Side-chain substitutions in a nanobody directed at a DnaA N-terminal domain-containing protein

The target is a DnaA N-terminal domain-containing protein from Gemmatimonadota, and the sequence used here may represent only one domain of it.

Target sequence: MTMIPTRWRTLVHDQLESAQRRAQQAERHLADDDGGRALQEAYPAVVAGATIRVWIESPPWQHVMTPEAMHRRVQENLPSLFAALAGMDVQQVLTSPWRTTDARKYVVEARGFIDATAELTAPWLAQK

The site is largely helical, combining a stretch near the N terminus with residues from later helices and a loop. The binder is a 126-residue nanobody, numbered sequentially along its chain rather than by an antibody convention.

Starting design: QVQLVESGGGLVQPGGSLRLSCAASGSIYDNTMNGWYRQAPGKQRELVAHILTSGRADYADSVKGRFTISRDNAKNTVYLQMNSLKPEDTAVYYCNEEPLDEYGLRGVENEEYRSWGQGTQVTVSS

Backbone model:
Amino acid sequence: MTMIPTRWRTLVHDQLESAQRRAQQAERHLADDDGGRALQEAYPAVVAGATIRVWIESPPWQHVMTPEAMHRRVQENLPSLFAALAGMDVQQVLTSPWRTTDARKYVVEARGFIDATAELTAPWLAQK
Amino acid sequence: QVQLVESGGGLVQPGGSLRLSCAASGSIYDNTMNGWYRQAPGKQRELVAHILTSGRADYADSVKGRFTISRDNAKNTVYLQMNSLKPEDTAVYYCNEEPLDEYGLRGVENEEYRSWGQGTQVTVSS
């Protein structure tokens, strides 16, 4: 039986709320015709979601993992469009100009990814 | 190395209030989890409350609704407002700071990354 320490419950809730807030901000930036800022919000949102998924796969209170290995696992858990960006200079890509029409597909994927992650998180946090 | 100094403890009557402060110096981390713990005579140290740099906080069930943790990131100070104090709140209160990396891992598995204060006594007695 996996006991989830209070520390990790707090962190998961914080990361999920932050990811959800960022996904909402990305959608607002699309509505304001600002694809670049939309992407700049969406990317950290999916990174947070991927981080939660790695925690579920390998709970950190049970598995020692180096920062380098954790980074690799998070990159492997990014959704498809964002995973394709990981092979590039991400900061240069995120700060480049983005048309709203191009950014929309990333924001849609980010929202879906975060919603699915929230669904995975609920039963995991309910464990005793 | 972070140094943590607790203050604000003392003797109060049941139903009274105290505000503890935990001033941090030497902190170099952008993202931390800071907490208050307490240890009563003959008992193990237990979590009272903790707070993230983001402001998200959580509490032990025994203090929910009575205690409030807060932080002033500009002053590097974390506070514990304790209201409706009971004799069972009598303990030495310790604060701590645990650095977090972007994945929440830096200090979680290694006690040497956690910094603790020396403690401040809180006594609730009539």
């Amino acid at each position: 039986m996996t006991m989830i320490p209070t520390r990790w419950r707090t962190l998961v809730h914080d990361q999920l709320e932050s990811a959800q807030r960022r996904a909402q901000q990305a959608e607002r930036h699309l509505a304001d015709d600002d694809g670049g800022r939309a992407l700049q919000e969406a990317y950290p949102a999916v990174v947070a979601g991927a981080t939660i998924r790695v925690w579920i796969e390998s709970p950190p209170w049970q598995h020692v993992m180096t920062p380098e290995a954790m980074h690799r696992r998070v990159q492997e858990n990014l959704p498809s469009l964002f995973a394709a960006l990981a092979g590039m200079d991400v900061q240069q890509v995120l700060t480049s100009p983005w048309r709203t029409t191009d950014a929309r597909k990333y924001v849609v994927e980010a929202r879906g990814f975060i919603d699915a992650t929230a669904e995975l998180t609920a039963p995991w946090l309910a464990q005793k | 190395q972070v140094q943590l100094v607790e203050s604000g403890g003392g003797l109060v009557q049941p139903g009274g209030s105290l505000r503890l402060s935990c001033a941090a110096s030497g902190s170099i981390y952008d993202n931390t989890m800071n907490g208050w713990y307490r240890q009563a005579p003959g008992k193990q140290r237990e979590l009272v409350a903790h707070i993230l740099t983001s402001g998200r906080a959580d509490y032990a069930d025994s203090v929910k609704g009575r205690f409030t943790i807060s932080r002033d990131n500009a002053k590097n100070t974390v506070y514990l407002q304790m209201n409706s104090l009971k004799p069972e709140d009598t303990a030495v209160y310790y604060c701590n700071e645990e650095p977090l990396d972007e994945y929440g891992l830096r200090g979680v598995e290694n006690e040497e990354y956690r910094s603790w204060g020396q403690g401040t006594q809180v006594t609730v007695s009539s």

In the starting design, CDR1 and CDR2 lie against the target's N-terminal helix, while CDR3 reaches from target R7 and W8 across to M70 and H71. All structures and effects on binding described here are computed, not measured. Each variant is made from, and compared with, the working design, meaning the best design up to that point.

1. All told, the E98Y/E102D variant is predicted to bind the target far more weakly, and is set aside. In CDR3, E98 forms a salt bridge with target R7, whereas E102 has no steady contact. The variant cannot be placed with confidence. Tyrosine's lack of a negative charge is a plausible cause, although the two substitutions are not separated.

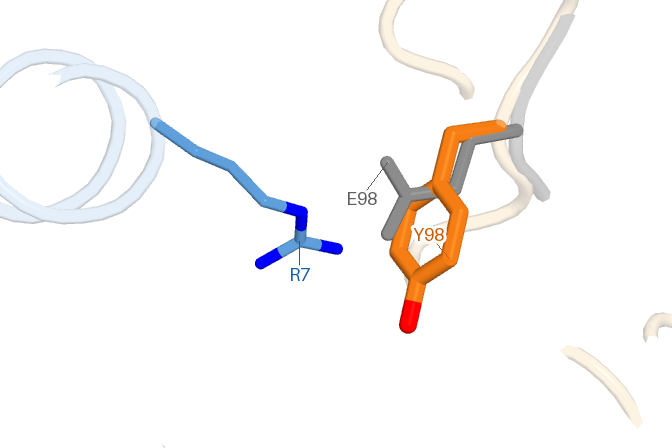
E98Y overlaid on the earlier pose beside target R7, with the old side chain gray, the new one orange and target residues blue. Only one of the repeated predictions is pictured each time, with dashes for its possible hydrogen bonds; a bond that most other predictions lack is treated as absent in the text.

2. According to the prediction, the R56Q/L105W variant binds far worse than the working design, which is retained. R56 in CDR2 lies along target T10, H13 and D14 and pairs with E17, while L105 in CDR3 rests against target W8, P60 and M70. No reliable pose emerges. Glutamine gives up the salt bridge, and tryptophan may be too bulky for the space leucine fills.

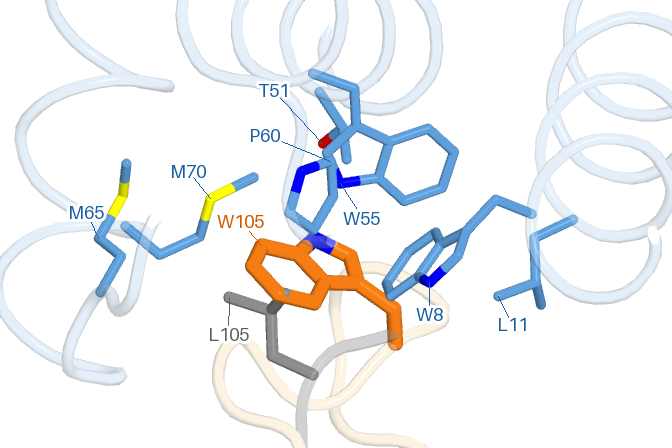
L105W among target residues including W8, W55, P60 and M70.

3. Bearing the M33L and V108E substitutions, the binder is expected to bind more strongly, and this becomes the working design. In CDR1, M33 touches target R7, T10 and L11, but the shorter leucine keeps only R7. In CDR3, E108 meets target W8, where valine had no consistent contact. This added contact, and an acid placed near a basic part of the target, may help, but neither substitution can be credited alone.

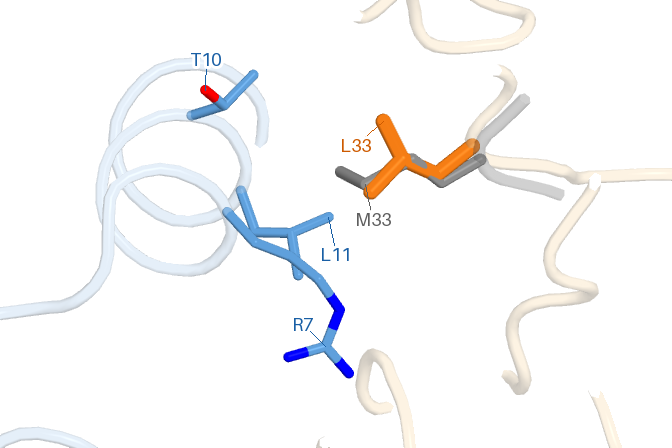
M33L beside target R7, T10 and L11.

4. Overall, the H50Q/D58S variant is predicted to bind much more weakly and is discarded. Both positions belong to CDR2. H50 sits against target T6, R7 and T10 and hydrogen-bonds to T10, while D58 only grazes target R9 and T10. The variant's placement is uncertain. Glutamine can form hydrogen bonds but may not reproduce the fit of a flat ring, and serine removes a negative charge near target R9.

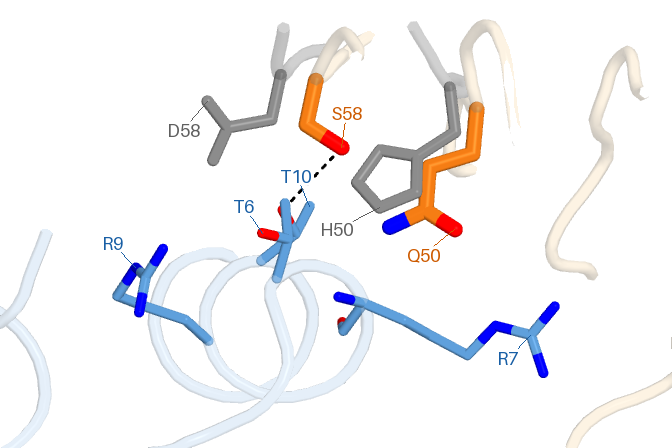
H50Q and D58S with target T6, R7, R9 and T10.

5. In the prediction, the L100I/L105I variant binds better than the working design and replaces it. Within CDR3, position 100 moves from a marginal contact with target L11 to packing against it. Position 105, which at this stage touches only target W8, extends to R7 and L11, and binder E108 gains target W61. Isoleucine is as hydrophobic as leucine but branches nearer the backbone, so the pair's gain probably reflects better shape complementarity.

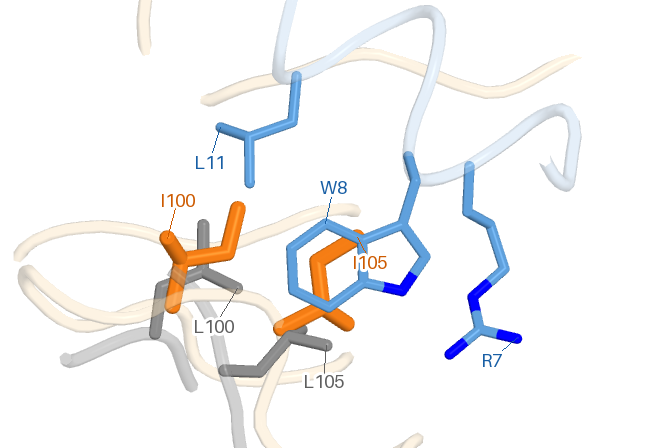
L100I and L105I with target R7, W8 and L11.

6. With the H50Q and R56N substitutions, the binder is expected to bind far less strongly, and the working design stands. Two CDR2 contacts are at stake: the hydrogen bond from H50 to target T10 and the salt bridge from R56 to target E17. No dependable pose is found. Asparagine is neutral and much shorter than arginine, though its effect cannot be distinguished from that of H50Q.

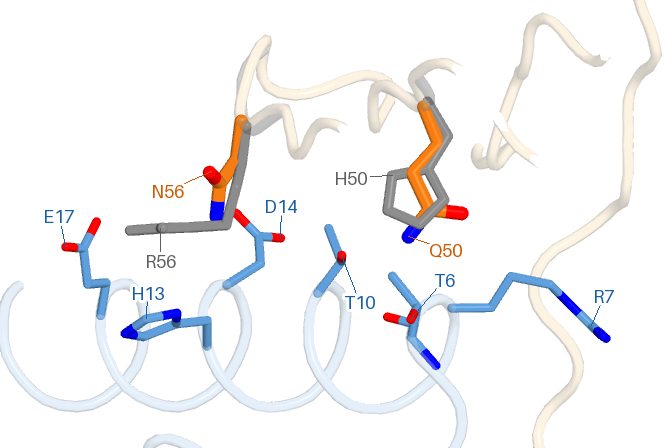
H50Q and R56N overlaid on the earlier pose, with target T6, R7, T10, H13, D14 and E17.

7. Taken as a whole, the H50F/G104T variant is predicted to bind far more weakly and is not kept. Phenylalanine preserves a ring at position 50 but cannot hydrogen-bond to target T10. In CDR3, G104 lightly touches target W8, L11 and W55, where threonine could crowd the interface or restrict the loop. Without a trustworthy pose, both explanations remain open.

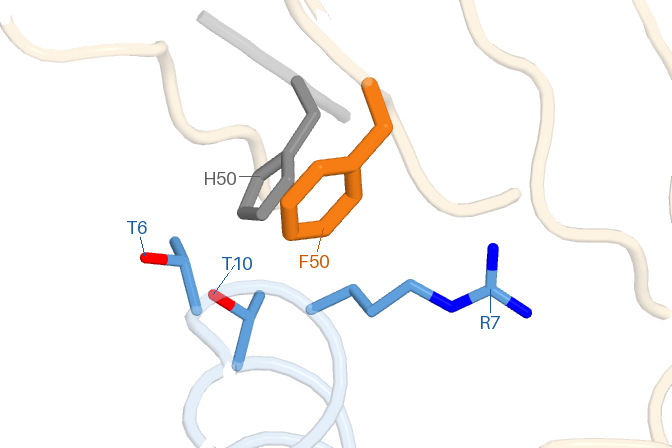
H50F beside target T6, R7 and T10.

8. By the prediction, the E98Q/G104V variant binds far worse than the working design, and no convincing complex results. Glutamine resembles E98 in shape but lacks the charge for its salt bridge with target R7. Valine, like threonine, puts a branched side chain where G104 approaches target W8, L11 and W55. Either change could be responsible, and neither is carried forward.

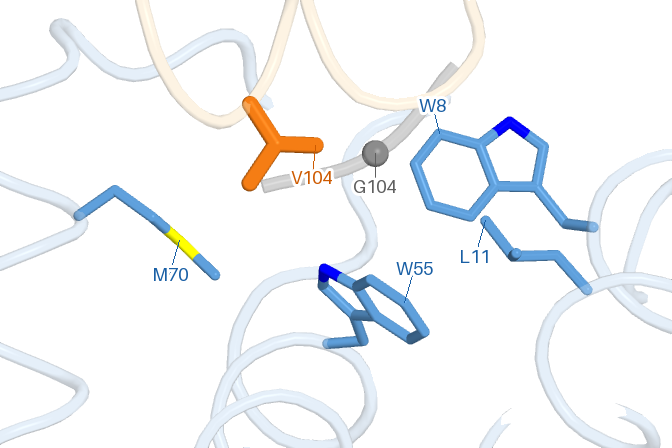
G104V overlaid on the earlier pose, with target W8, L11, W55 and M70.

9. Carrying the R114K substitution, the binder is expected to bind far less strongly, so arginine stays. R114 in CDR3 lies close to the like charge of target R7. Lysine keeps that charge, yet the variant has no well-defined pose. The contacts do not explain so large an effect from so conservative a change.

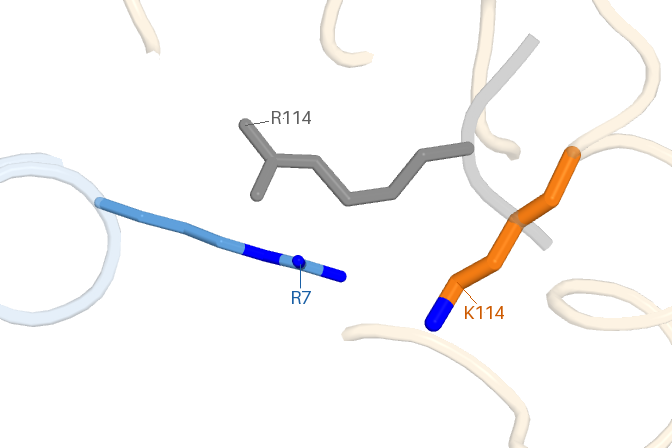
R114K near target R7.

10. All told, the R56I variant is predicted to bind much more weakly and is rejected. It cannot be positioned reliably, and here position 56 is the only change. Isoleucine offers hydrophobic surface but neither the reach nor the charge of arginine, which suggests that the polar patch of target T10, H13, D14 and E17 calls for a long, basic side chain.

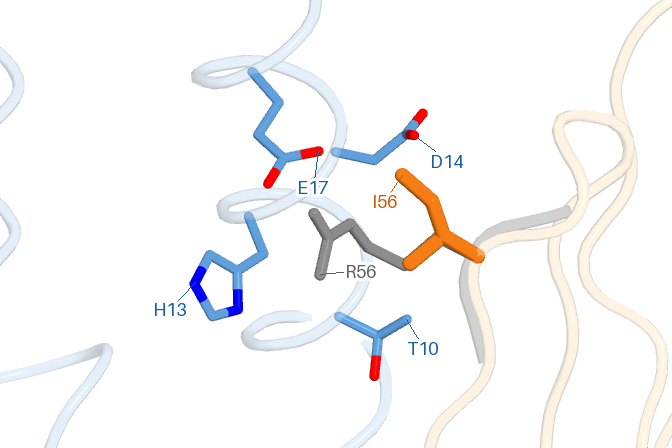
R56I overlaid on the earlier pose, with target T10, H13, D14 and E17.

11. According to the prediction, the L52V/I100V variant binds far worse than the working design, which remains in place. L52 in CDR2 rests on target T10 and D14, and I100 on target L11. The modelled arrangement is unreliable. Each valine is one carbon smaller than the residue it replaces, so one or both may fall short of the helix.

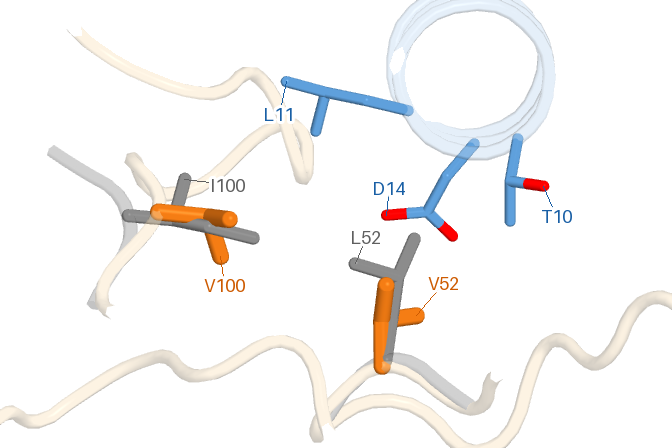
L52V and I100V overlaid on the earlier pose, with target T10, L11 and D14.

12. Bearing the E102Q substitution, the binder is expected to bind more strongly, and the variant is adopted as the working design. E102 in CDR3 skims target T51, and glutamine brushes both T51 and W55. Such faint contacts explain little. A neutral amide may be easier to accommodate than an acid that has no charged partner on the target.

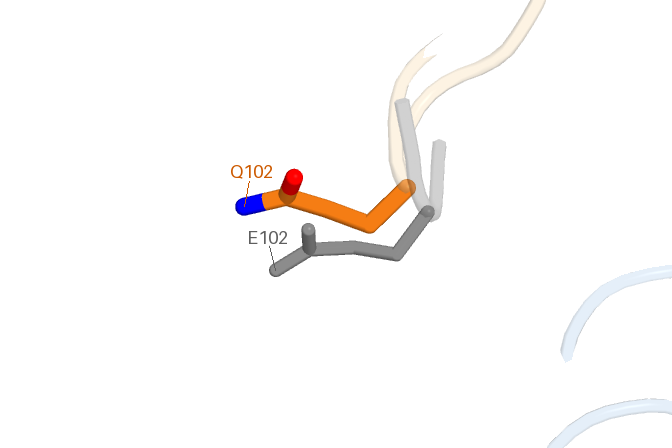
E102Q, with no target residue close enough to be drawn.

13. Overall, the L52K/Q102L variant is predicted to bind far more weakly and is dropped. L52 covers target T10, L11 and D14, whereas Q102 is peripheral, near target T51 and W55. No pose is well supported. Lysine might in principle pair with target D14, but it also brings a charge toward hydrophobic L11. The part played by losing the amide at position 102 is unresolved.

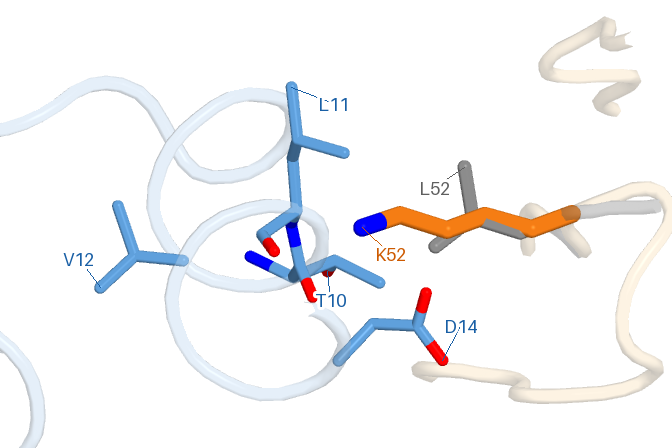
L52K overlaid on the earlier pose, with target T10, L11, V12 and D14.

14. In the prediction, the I105E/G107Y variant binds far worse than the working design and is not pursued. In CDR3, I105 nestles against target R7, W8 and L11, while G107 just reaches target R7. The variant's orientation is uncertain. Burying a carboxylate beside tryptophan and leucine is likely to be costly, and tyrosine adds considerable bulk where there was no side chain.

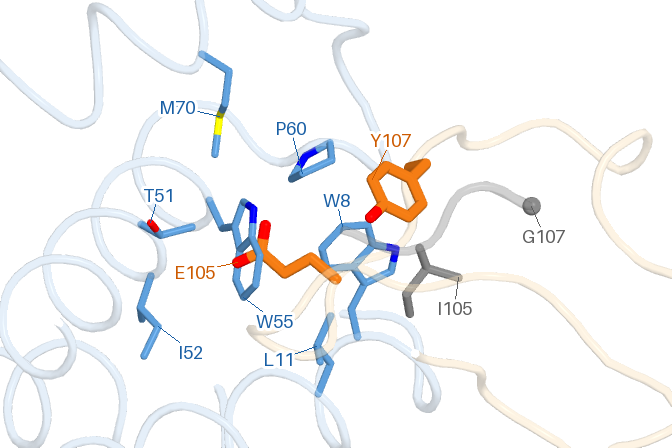
I105E and G107Y overlaid on the earlier pose, with target residues including W8, L11, W55 and M70.

15. With the R114Y substitution, the binder is expected to bind far less strongly, and arginine is again retained. Tyrosine removes the like charge near target R7 and makes no lasting target contact, while binder E98 gains packing against R7. These changes do not account for the loss. Since lysine also fares poorly, arginine itself may help to hold CDR3 in shape.

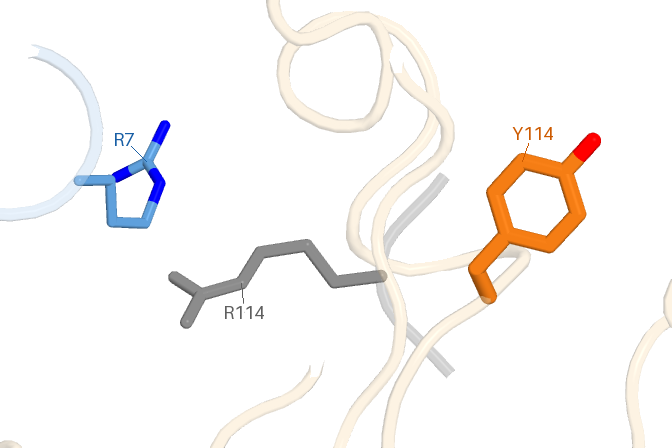
R114Y near target R7.

16. Taken together, L52Y and G107Y give a variant predicted to bind far more weakly, and the working design is unchanged. A large ring replaces both the leucine on target T10, L11 and D14 and the glycine bordering target R7. No credible pose is obtained. Crowding at either position is possible, but neither tyrosine is tested alone.

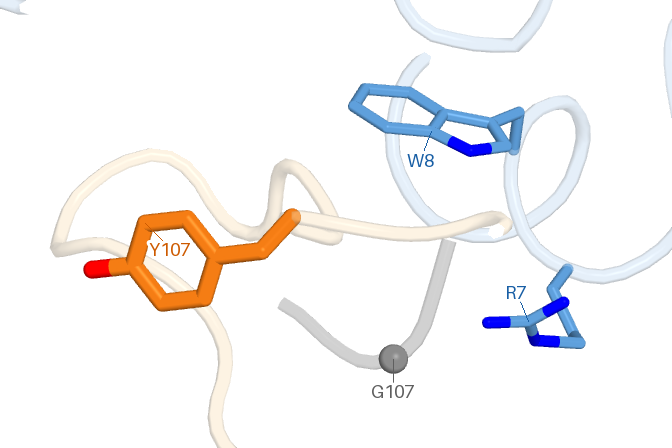
G107Y overlaid on the earlier pose, with target R7 and W8.

17. By the prediction, the I100E variant binds far worse than the working design, so isoleucine is kept. I100 packs against target L11, and with glutamate the complex is no longer confidently modelled. This single substitution suggests that the position needs a nonpolar side chain, since leucine offers a carboxylate nothing to compensate for lost hydration.

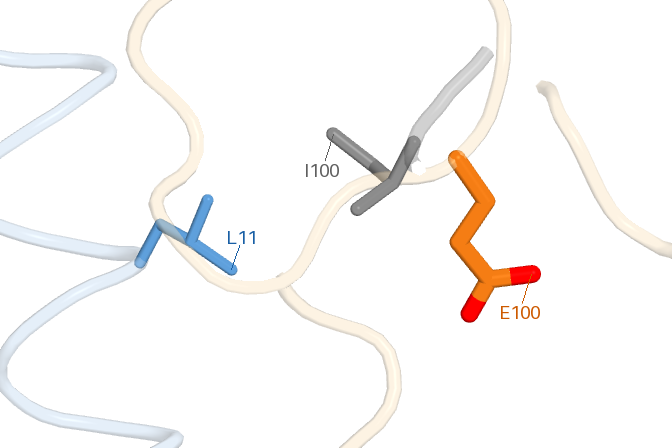
I100E overlaid on the earlier pose beside target L11.

18. Carrying the R56S substitution, the binder is expected to bind much less strongly, and the variant is set aside. Serine is too short to span target T10, H13 and D14 and cannot form the salt bridge with E17, and no secure pose is found. As with isoleucine, glutamine and asparagine here, length and charge are lost together, so either may matter.

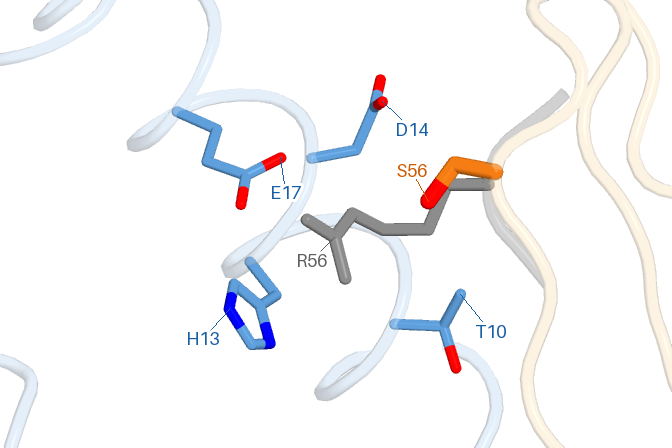
R56S overlaid on the earlier pose, with target T10, H13, D14 and E17.

The best design overall is variant 12, which carries M33L, L100I, E102Q, L105I and V108E. It is predicted to bind far better than the starting design, although its modelled interface is only moderately confident.

Final design: QVQLVESGGGLVQPGGSLRLSCAASGSIYDNTLNGWYRQAPGKQRELVAHILTSGRADYADSVKGRFTISRDNAKNTVYLQMNSLKPEDTAVYYCNEEPIDQYGIRGEENEEYRSWGQGTQVTVSS

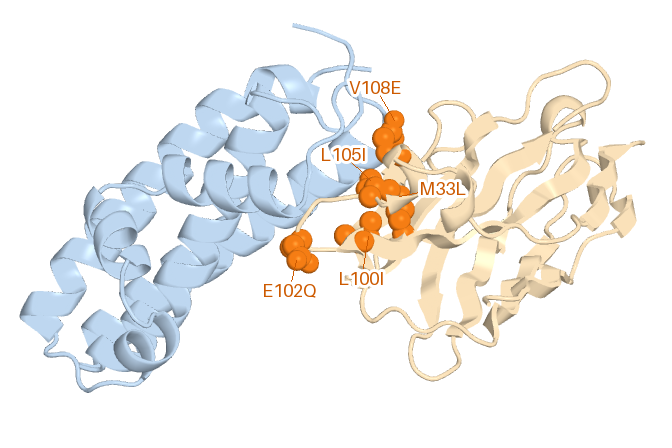
The final complex, with the target pale blue, the binder pale orange and side chains that differ from the start as orange spheres.

The predictions favor a binder that matches the charges along the target's N-terminal helix. In the final model, binder R56 pairs with target E17, D58 with target R9, and both E98 and E108 with target R7. E108 also hydrogen-bonds to target W8 and packs against W8 and W61. Binder H50 and S54 hydrogen-bond to target T10 and D14, respectively. Among these, the evidence is most direct for arginine at position 56.

Between the polar contacts, the predictions favor medium-sized aliphatic side chains: binder L52, I100 and I105 around target L11, with I105 also on W8, and L33 against R7. Binder L47 on target T6 and Y103 on target P67 and M70 add packing but are never varied. Glutamine is preferred to glutamate at binder position 102, and arginine to lysine or tyrosine at 114, despite the nearby like charge.

The clearest changes to avoid are an acid at binder position 100 and replacement of R56 or R114. Substituting H50 or E98, resizing L52, placing a bulky or acidic residue at 105, or adding side chains at G104 or G107 also appears unfavorable, though each is seen only alongside another substitution.